# Substitutions in a minibinder against ribosomal protein uL6

The target is large ribosomal subunit protein uL6.

Target sequence: MPIAPEVVRVVEIPEGVEVRKEGDTLIVKGPLGELRRTFTHRKVRLELEDGRVVIRCPLPRRKEAAVAGTWEAHVRNMVKGVTQGFTYIMHVRYSHFPIKVTVKGRKVVIENFLGEKAPRYAEIVGDTKVEVERVQLKGPEGGRMTVLKVFSIDKEAAGQTAANIERATRIKDKDVRVFQDGIYIAQKPR

Starting binder sequence: SNDDLFVEYLNGMQDAIDEGKFDELLATANEMLDEFKAKGFPEEDIEALRQVAYNFVKQFRKQHQ

The predicted pose of the binder on its target:
């Protein structure tokens, strides 16, 4: 039925967050730092109005309305990133060969995966910080529980780093239904 | 099993972090630790797990300052 005359999406800027625009680049600054992202499209526009980020597209086709939605999500993530950040909690799982995880420079080093002598590596993306915490439990089926905290104010950087870590323990040439050792993002309700 | 319980604990922490409820994170952790007590984990394990949650809160607050 009728084409909407205009798609408008608005992101309110919370107290403690500053936004400015340099050309097509939005800069969002908050207590945890500053993020920059360029928003360029022939028809979808992003502007600052009364301390809000306003995304508009006149006479949008479906793909253009989707772009406006995607831009809104990016801006909301920038605001959340500079105020709270993004954390991926990861859990080390193994049945026989204890996995050793260390951070060296810009890499996560994974040793003794399935007893392998050669280490596996995952790249740390952007300003992401990876911390490893080990807990020794004495209770039933006690043992070492290893947790990784993957943090960045940039959601994409944190997510890509977590994905790189998870992918680094991908089992090739074996039946993955039998071998479930690895480092995984903790499964949480969505 | 115990791995499942640990993952559930981490999921609770993740949910609190995702929603920006850092002040409530330790309260959430304490409630979930009752399940570990019920499964027979000794108090020293409970304190070690509580420290994991505290470290999330402590580190976030340092970054905020």
């Amino acid at each position: 039925m009728p084409i909407a005359p205009e798609v408008v999406r608005v992101v309110e800027i919370p107290e403690g967050v500053e936004v400015r625009k340099e050309g097509d680049t939005l800069i969002v600054k908050g207590p945890l730092g500053e993020l920059r992202r360029t928003f360029t499209h022939r028809k979808v526009r992003l502007e600052l109005e009364d301390g809000r980020v306003v995304i508009r597209c006149p006479l949008p086709r479906r793909k253009e309305a989707a772009v406006a939605g995607t831009w809104e999500a990016h801006v909301r993530n920038m605001v959340k990133g500079v105020t709270q950040g993004f954390t991926y909690i990861m859990h080390v799982r193994y049945s026989h060969f204890p996995i050793k995880v260390t951070v060296k420079g810009r890499k996560v080093v994974i040793e003794n995966f399935l007893g392998e002598k050669a280490p596996r590596y995952a790249e740390i993306v952007g300003d992401t910080k990876v911390e490893v915490e080990r807990v020794q439990l004495k209770g039933p089926e006690g043992g070492r529980m290893t947790v990784l905290k993957v943090f960045s104010i940039d959601k994409e950087a944190a997510g890509q780093t977590a994905a790189n870590i998870e992918r680094a323990t991908r089992i090739k040439d074996k039946d993955v239904r039998v071998f479930q050792d690895g480092i995984y993002i903790a499964q949480k309700p969505r | 099993s115990n791995d499942d319980l640990f993952v559930e604990y981490l999921n609770g922490m993740q949910d609190a972090i995702d929603e920006g409820k850092f002040d409530e994170l330790l309260a959430t952790a304490n409630e979930m630790l009752d399940e570990f007590k019920a499964k027979g984990f000794p108090e020293e394990d409970i304190e070690a797990l509580r420290q994991v949650a505290y470290n999330f809160v402590k580190q976030f607050r340092k970054q905020h300052q």

All structures and effects described here are computed, not measured, and each outcome rests on a score for the predicted interface.

Trial 1. Q14H, in the binder's first helix, is far inferior to the starting design by the score. Gln14 hydrogen-bonds to the backbone of target Thr87 and Ile89 and rests against Ile89, whereas the histidine variant yields no reliable complex. A rigid ring probably cannot follow the path that the slender, flexible glutamine takes to this strand. The starting design remains the running best.

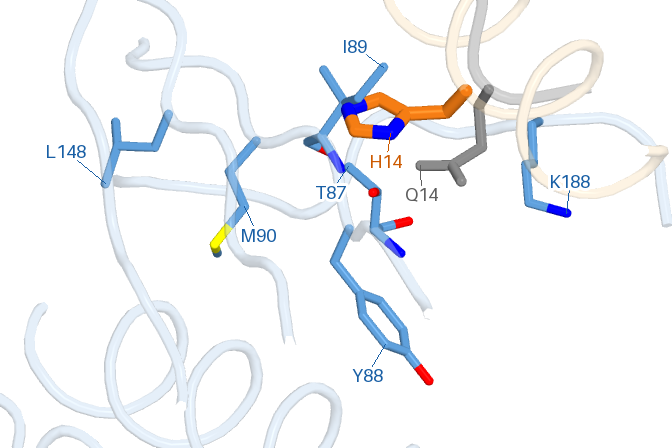
Q14H laid onto the earlier pose near target Thr87 and Ile89, with the old side chain gray, the new one orange and target residues blue. Only one of the repeated predictions is pictured each time, with dashes for its possible hydrogen bonds; only those that persist from model to model count as bonds in the text.

Trial 2. N11T, also in the first helix, is superior by the score and becomes the running best. Like the asparagine, Thr11 hydrogen-bonds to the backbone of target Gln187 and lies against Gln187 and Lys188, though it no longer reaches Pro189. Elsewhere, binder Ile17 gains target Ile89 and binder His64 gains target Leu32, while binder Leu10 leaves target Ala186. A compact, neutral side chain may sit more easily here, but the contacts do not single out a cause.

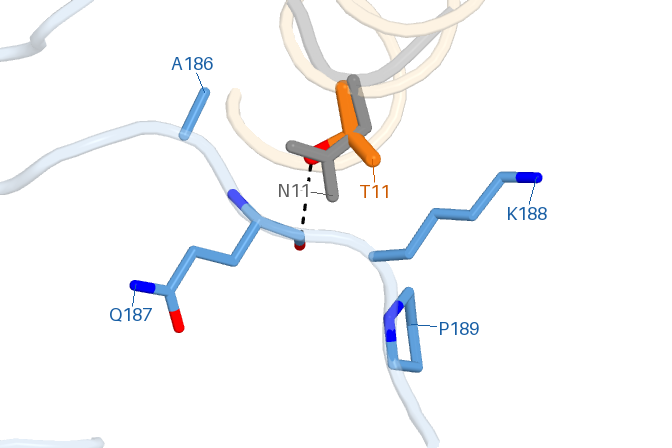
N11T beside target Ala186, Gln187, Lys188 and Pro189.

Trial 3. L49M, in the third helix, is expected to give a much weaker binder than the running best and is dropped. Leu49 makes a hydrophobic contact with target Leu137, and with methionine the binder has no dependable placement. Since both residues are nonpolar, the difference may lie in leucine's branched, less mobile shape.

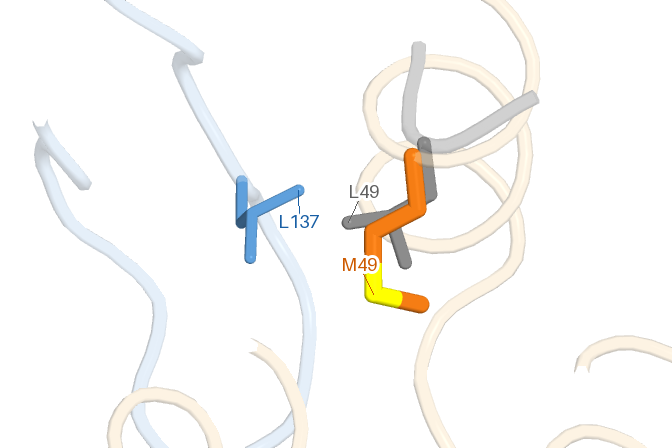
L49M laid onto the earlier pose, with target Leu137.

Trial 4. I17A, in the first helix, is far superior by the score and joins N11T in the running best. Ile17 lies against target Thr87 and Ile89, while Ala17 has no lasting contact with the target, and the binder shifts position. Binder Asp3 now touches and hydrogen-bonds to target His91, and binder Phe6 reaches target Val135. In exchange, binder Leu10 leaves target Ile89 and His91, and binder Gln14 gives up its hydrogen bond to the Thr87 backbone. The bulky isoleucine may have been holding the helix out of a better arrangement, so a residue that touches the target is not necessarily helping.

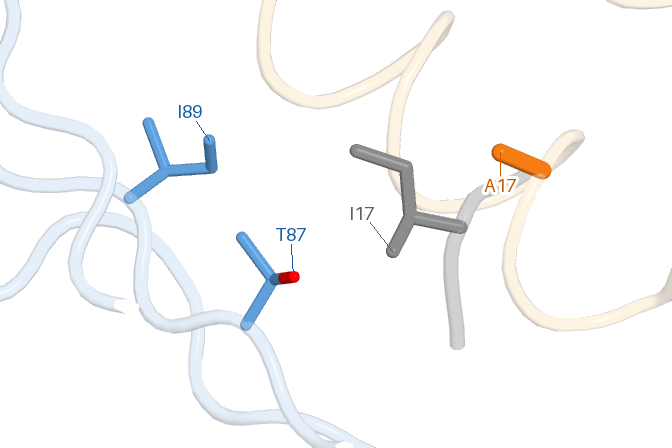
I17A with target Thr87 and Ile89.

Trial 5. N2R, near the binder's amino terminus, is far inferior by the score and is not kept. In the running best, Asn2 only grazes target Leu137, Glu141 and Met145. Arginine might seem a natural partner for Glu141, yet the variant has no well-defined bound position. Its length or charge may be hard to accommodate, although such light contacts explain little of so large a loss.

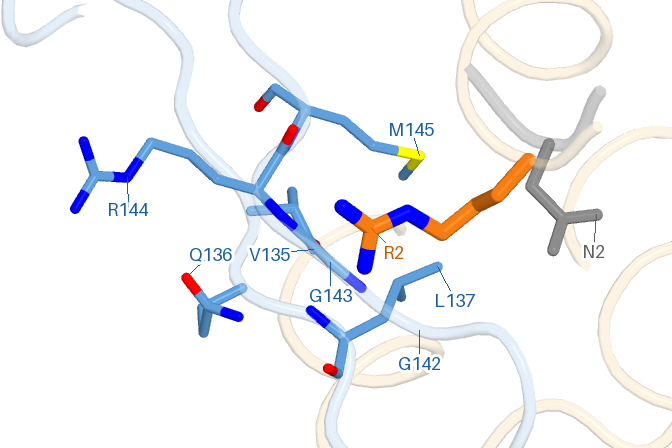
N2R laid onto the earlier pose, near target Leu137, Arg144 and Met145.

Trial 6. D45W, in the third helix, makes for a much weaker expected binder and is set aside. Asp45 nestles against target Leu137 and Lys138 and hydrogen-bonds to the backbone of Lys138 and Gly139. With tryptophan, no convincing complex forms. A small carboxylate suits the backbone amides of a loop, and a large indole ring probably both forfeits those bonds and crowds the site.

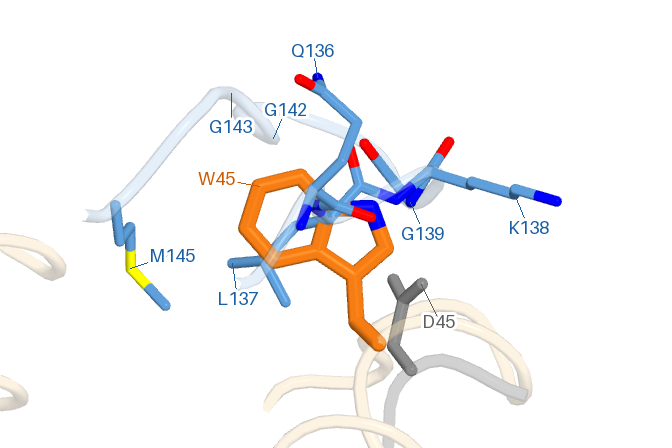
D45W laid onto the earlier pose, with target Leu137, Lys138 and Gly139.

Trial 7. D3S, early in the first helix, comes out about level by the score, so the running best keeps Asp3. The aspartate both hydrogen-bonds to and rests on target His91, and serine preserves only the hydrogen bond. This suggests that a small polar group is enough, with little owed to the negative charge or the extra contact.

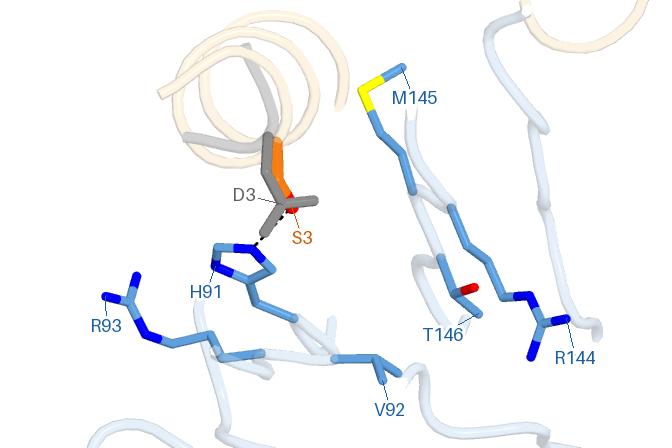
D3S with target His91, Val92 and Arg93.

Trial 8. T11D is far inferior by the score, and Thr11 stays. Since the shift in trial 4, the threonine sits against target Ile89, Ala186 and Gln187, with its own backbone hydrogen-bonded to Gln187. The aspartate variant cannot be placed reliably. Drawing a carboxylate out of water and against the nonpolar Ile89 and Ala186 is a likely cost.

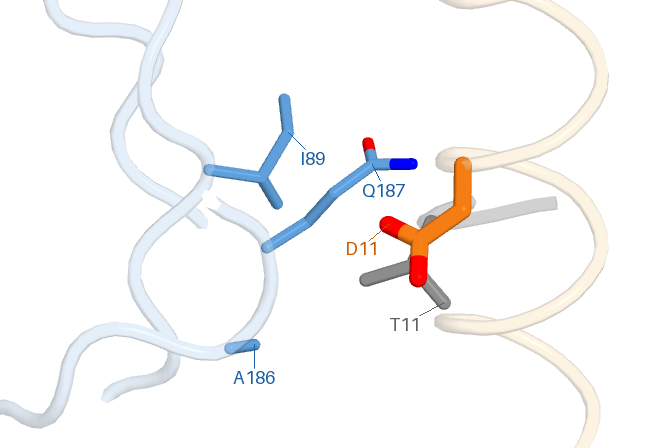
T11D with target Ile89, Ala186 and Gln187.

Trial 9. N2D is expected to be a much weaker binder and is discarded. Where the neutral Asn2 lightly brushes the target, Asp2 brings a negative charge close to target Glu141. Repulsion is plausible, but it cannot account for the loss with arginine. Taken together, the two substitutions suggest that this position prefers a modest, uncharged side chain.

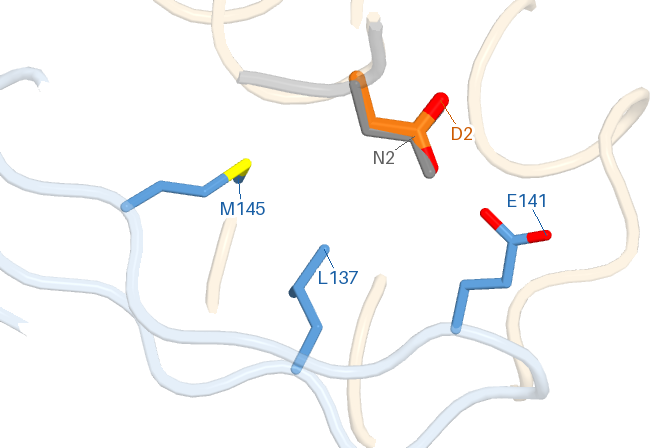
N2D with target Leu137, Glu141 and Met145.

Trial 10. L is far from an improvement on Q in Q14L: the variant is much inferior by the score and is not carried forward. In the running best, Gln14 lies against target Thr87 and Ile89 without its original hydrogen bonds, so a nonpolar replacement might seem reasonable. Leucine nevertheless leaves the binder without a settled position. As histidine also loses heavily, the site appears to need glutamine's narrow, flexible chain and perhaps its polar tip.

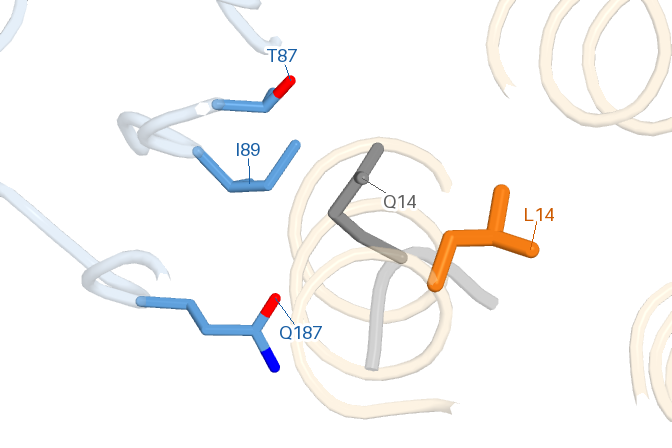
Q14L laid onto the earlier pose, with target Thr87, Ile89 and Gln187.

Trial 11. Q59Y, late in the third helix, is inferior by the score, leaving the running best unchanged. Gln59 hydrogen-bonds to target Lys149, whereas Tyr59 rests on target Glu131. Along the same helix, binder Val52 loses target Glu133 and binder Leu49 moves from target Val135 to Leu137, while binder Phe41 picks up target Pro140. The ring's new contact apparently does not repay the lost hydrogen bond and the altered packing.

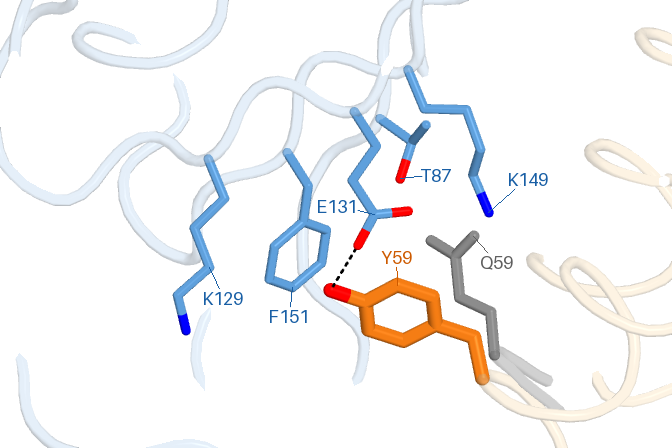
Q59Y with target Glu131, Lys149 and Phe151.

Trial 12. F6A, in the first helix, is expected to bind much more weakly and is dropped. Phe6 covers a hydrophobic patch formed by target Val135, Met145 and Val147, of which alanine reaches only Met145. Binder Asp3 also loses target His91, and binder Phe36 loses Met145. New contacts from binder Asp15, Val52 and His64 to target Gln187, Val135 and Leu32, respectively, do not compensate. A methyl group probably leaves too much of the patch unfilled.

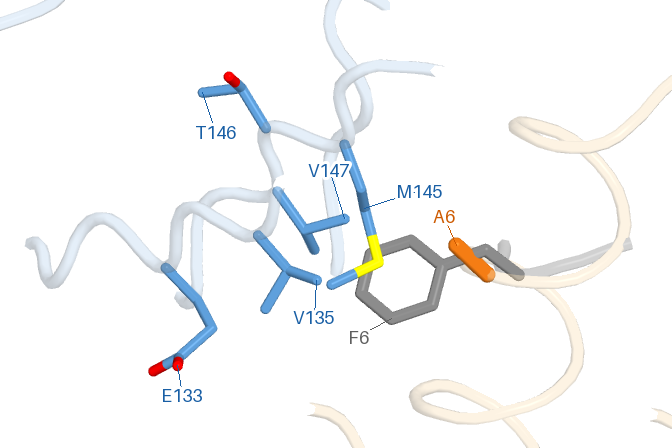
F6A with target Val135, Met145 and Val147.

Trial 13. A48R, in the third helix, is far inferior by the score, so Ala48 is retained. The alanine only just reaches target Val135. Arginine finds no consistent partner, and the binder moves, separating its Phe36, Pro42 and Glu44 from target Met145, Gly139 and Lys138, respectively. A small side chain here may be what lets the neighboring residues approach the target loop.

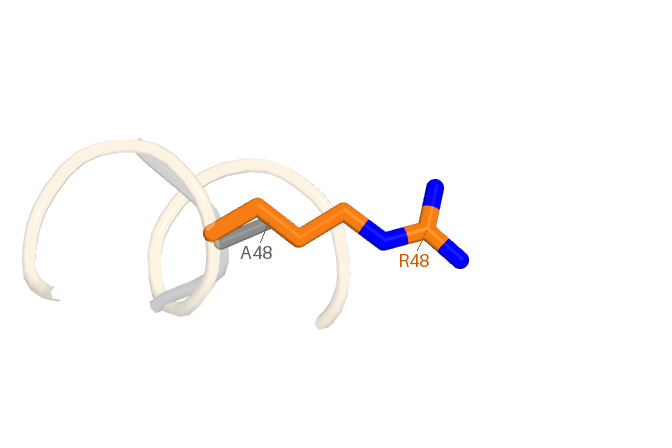
A48R, with the old binder laid onto the new pose and no target residue close enough to be drawn.

Trial 14. T11A is roughly equivalent by the score, and the running best keeps threonine. Ala11 loses target Ile89 and Ala186 but still touches Gln187 and hydrogen-bonds to it through the binder's backbone. Further away, binder Phe41 gains target Pro140 and Gly142, binder Leu49 gains target Leu137, and binder Pro42 loses target Gly139. Threonine's hydroxyl thus seems dispensable. With asparagine inferior to threonine and aspartate far inferior, small size and neutrality look like the useful traits.

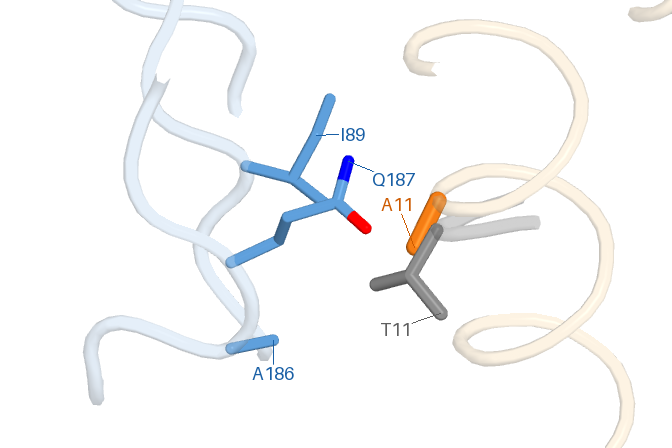
T11A with target Ile89, Ala186 and Gln187.

Trial 15. F6M gives a much weaker expected binder and is not adopted. Methionine touches the same target residues as phenylalanine: Val135, Met145 and Val147. As with alanine, however, binder Asp3 loses target His91 and binder Phe36 loses Met145, and gains by binder Phe41 on target Pro140 and binder Leu49 on target Leu137 do not offset this. Reaching the patch is apparently insufficient, and the broad, rigid ring may also brace the surrounding interface.

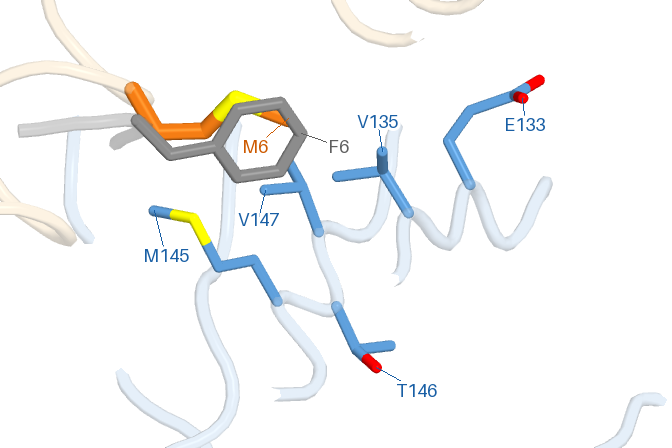
F6M with target Val135, Met145 and Val147.

Trial 16. D15P, within the first helix, is far inferior by the score and is discarded. Asp15 forms a salt bridge with target Arg190, and the proline variant has no credible bound arrangement. Proline removes the charge and also lacks the backbone hydrogen that a helix needs, so the loss could come from the missing salt bridge, a distorted helix or both.

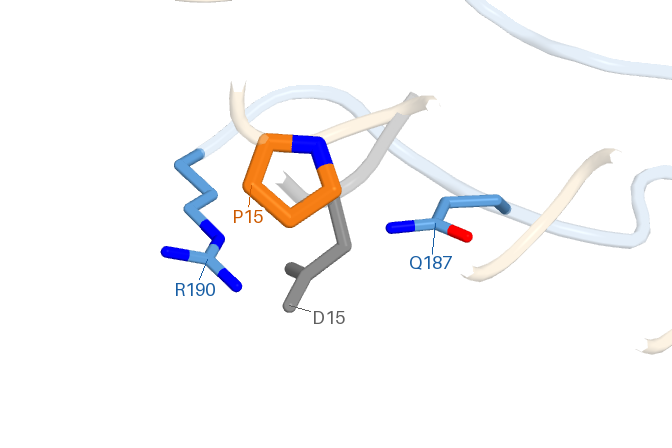
D15P with target Gln187 and Arg190.

Trial 17. F56M, in the third helix, is inferior by the score, and Phe56 stays. The ring lies against target Ile89 and Lys149, while methionine merely skims Lys149. Binder Asn55 loses its hydrogen bond to target Glu133 and binder Phe36 leaves target Met145, although binder Phe41 gains target Gly142 and binder Leu49 gains target Leu137. A flat aromatic face probably spans the isoleucine and the lysine's hydrocarbon stem better than a thin, flexible chain.

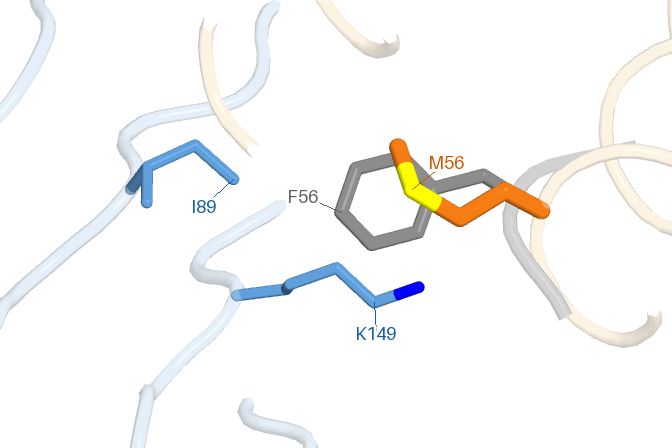
F56M with target Ile89 and Lys149.

The overall best design carries N11T and I17A. It is far superior to the starting design by the score, and its interface is predicted with confidence.

Final binder sequence: SNDDLFVEYLTGMQDAADEGKFDELLATANEMLDEFKAKGFPEEDIEALRQVAYNFVKQFRKQHQ

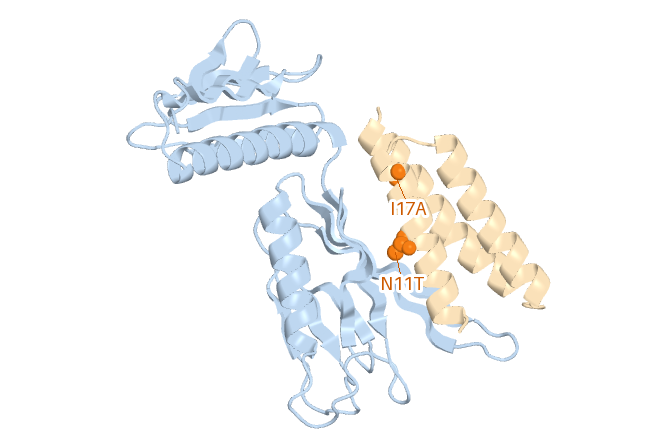
The whole final complex, with the target pale blue, the binder pale orange and the side chains that differ from the start as orange spheres.

Against this target, the predictions favor well-fitted hydrophobic side chains on the exposed strands. Binder Phe6 covers target Val135, Met145 and Val147, binder Phe56 meets target Ile89 and Lys149, and binder Leu49 sits near target Val135 and Leu137. Methionine is an inferior replacement at each of these positions.

Among the polar residues, the predictions favor binder Gln14 against target Thr87 and Ile89, Asp45 at the backbone of target Lys138 and Gly139, and Gln59 at target Lys149. Binder Asp15 pairs with target Arg190, though its charge is not tested apart from helix shape, and either aspartate or serine at binder position 3 serves target His91.

Elsewhere the predictions favor small, neutral side chains: threonine or alanine at binder position 11, and alanine at 17 and 48. The changes to avoid are added charge at 2, 11 or 48, a ring or leucine at 14, large aromatics at 45 or 59, loss of the ring at 6 or 56, and proline within the first helix.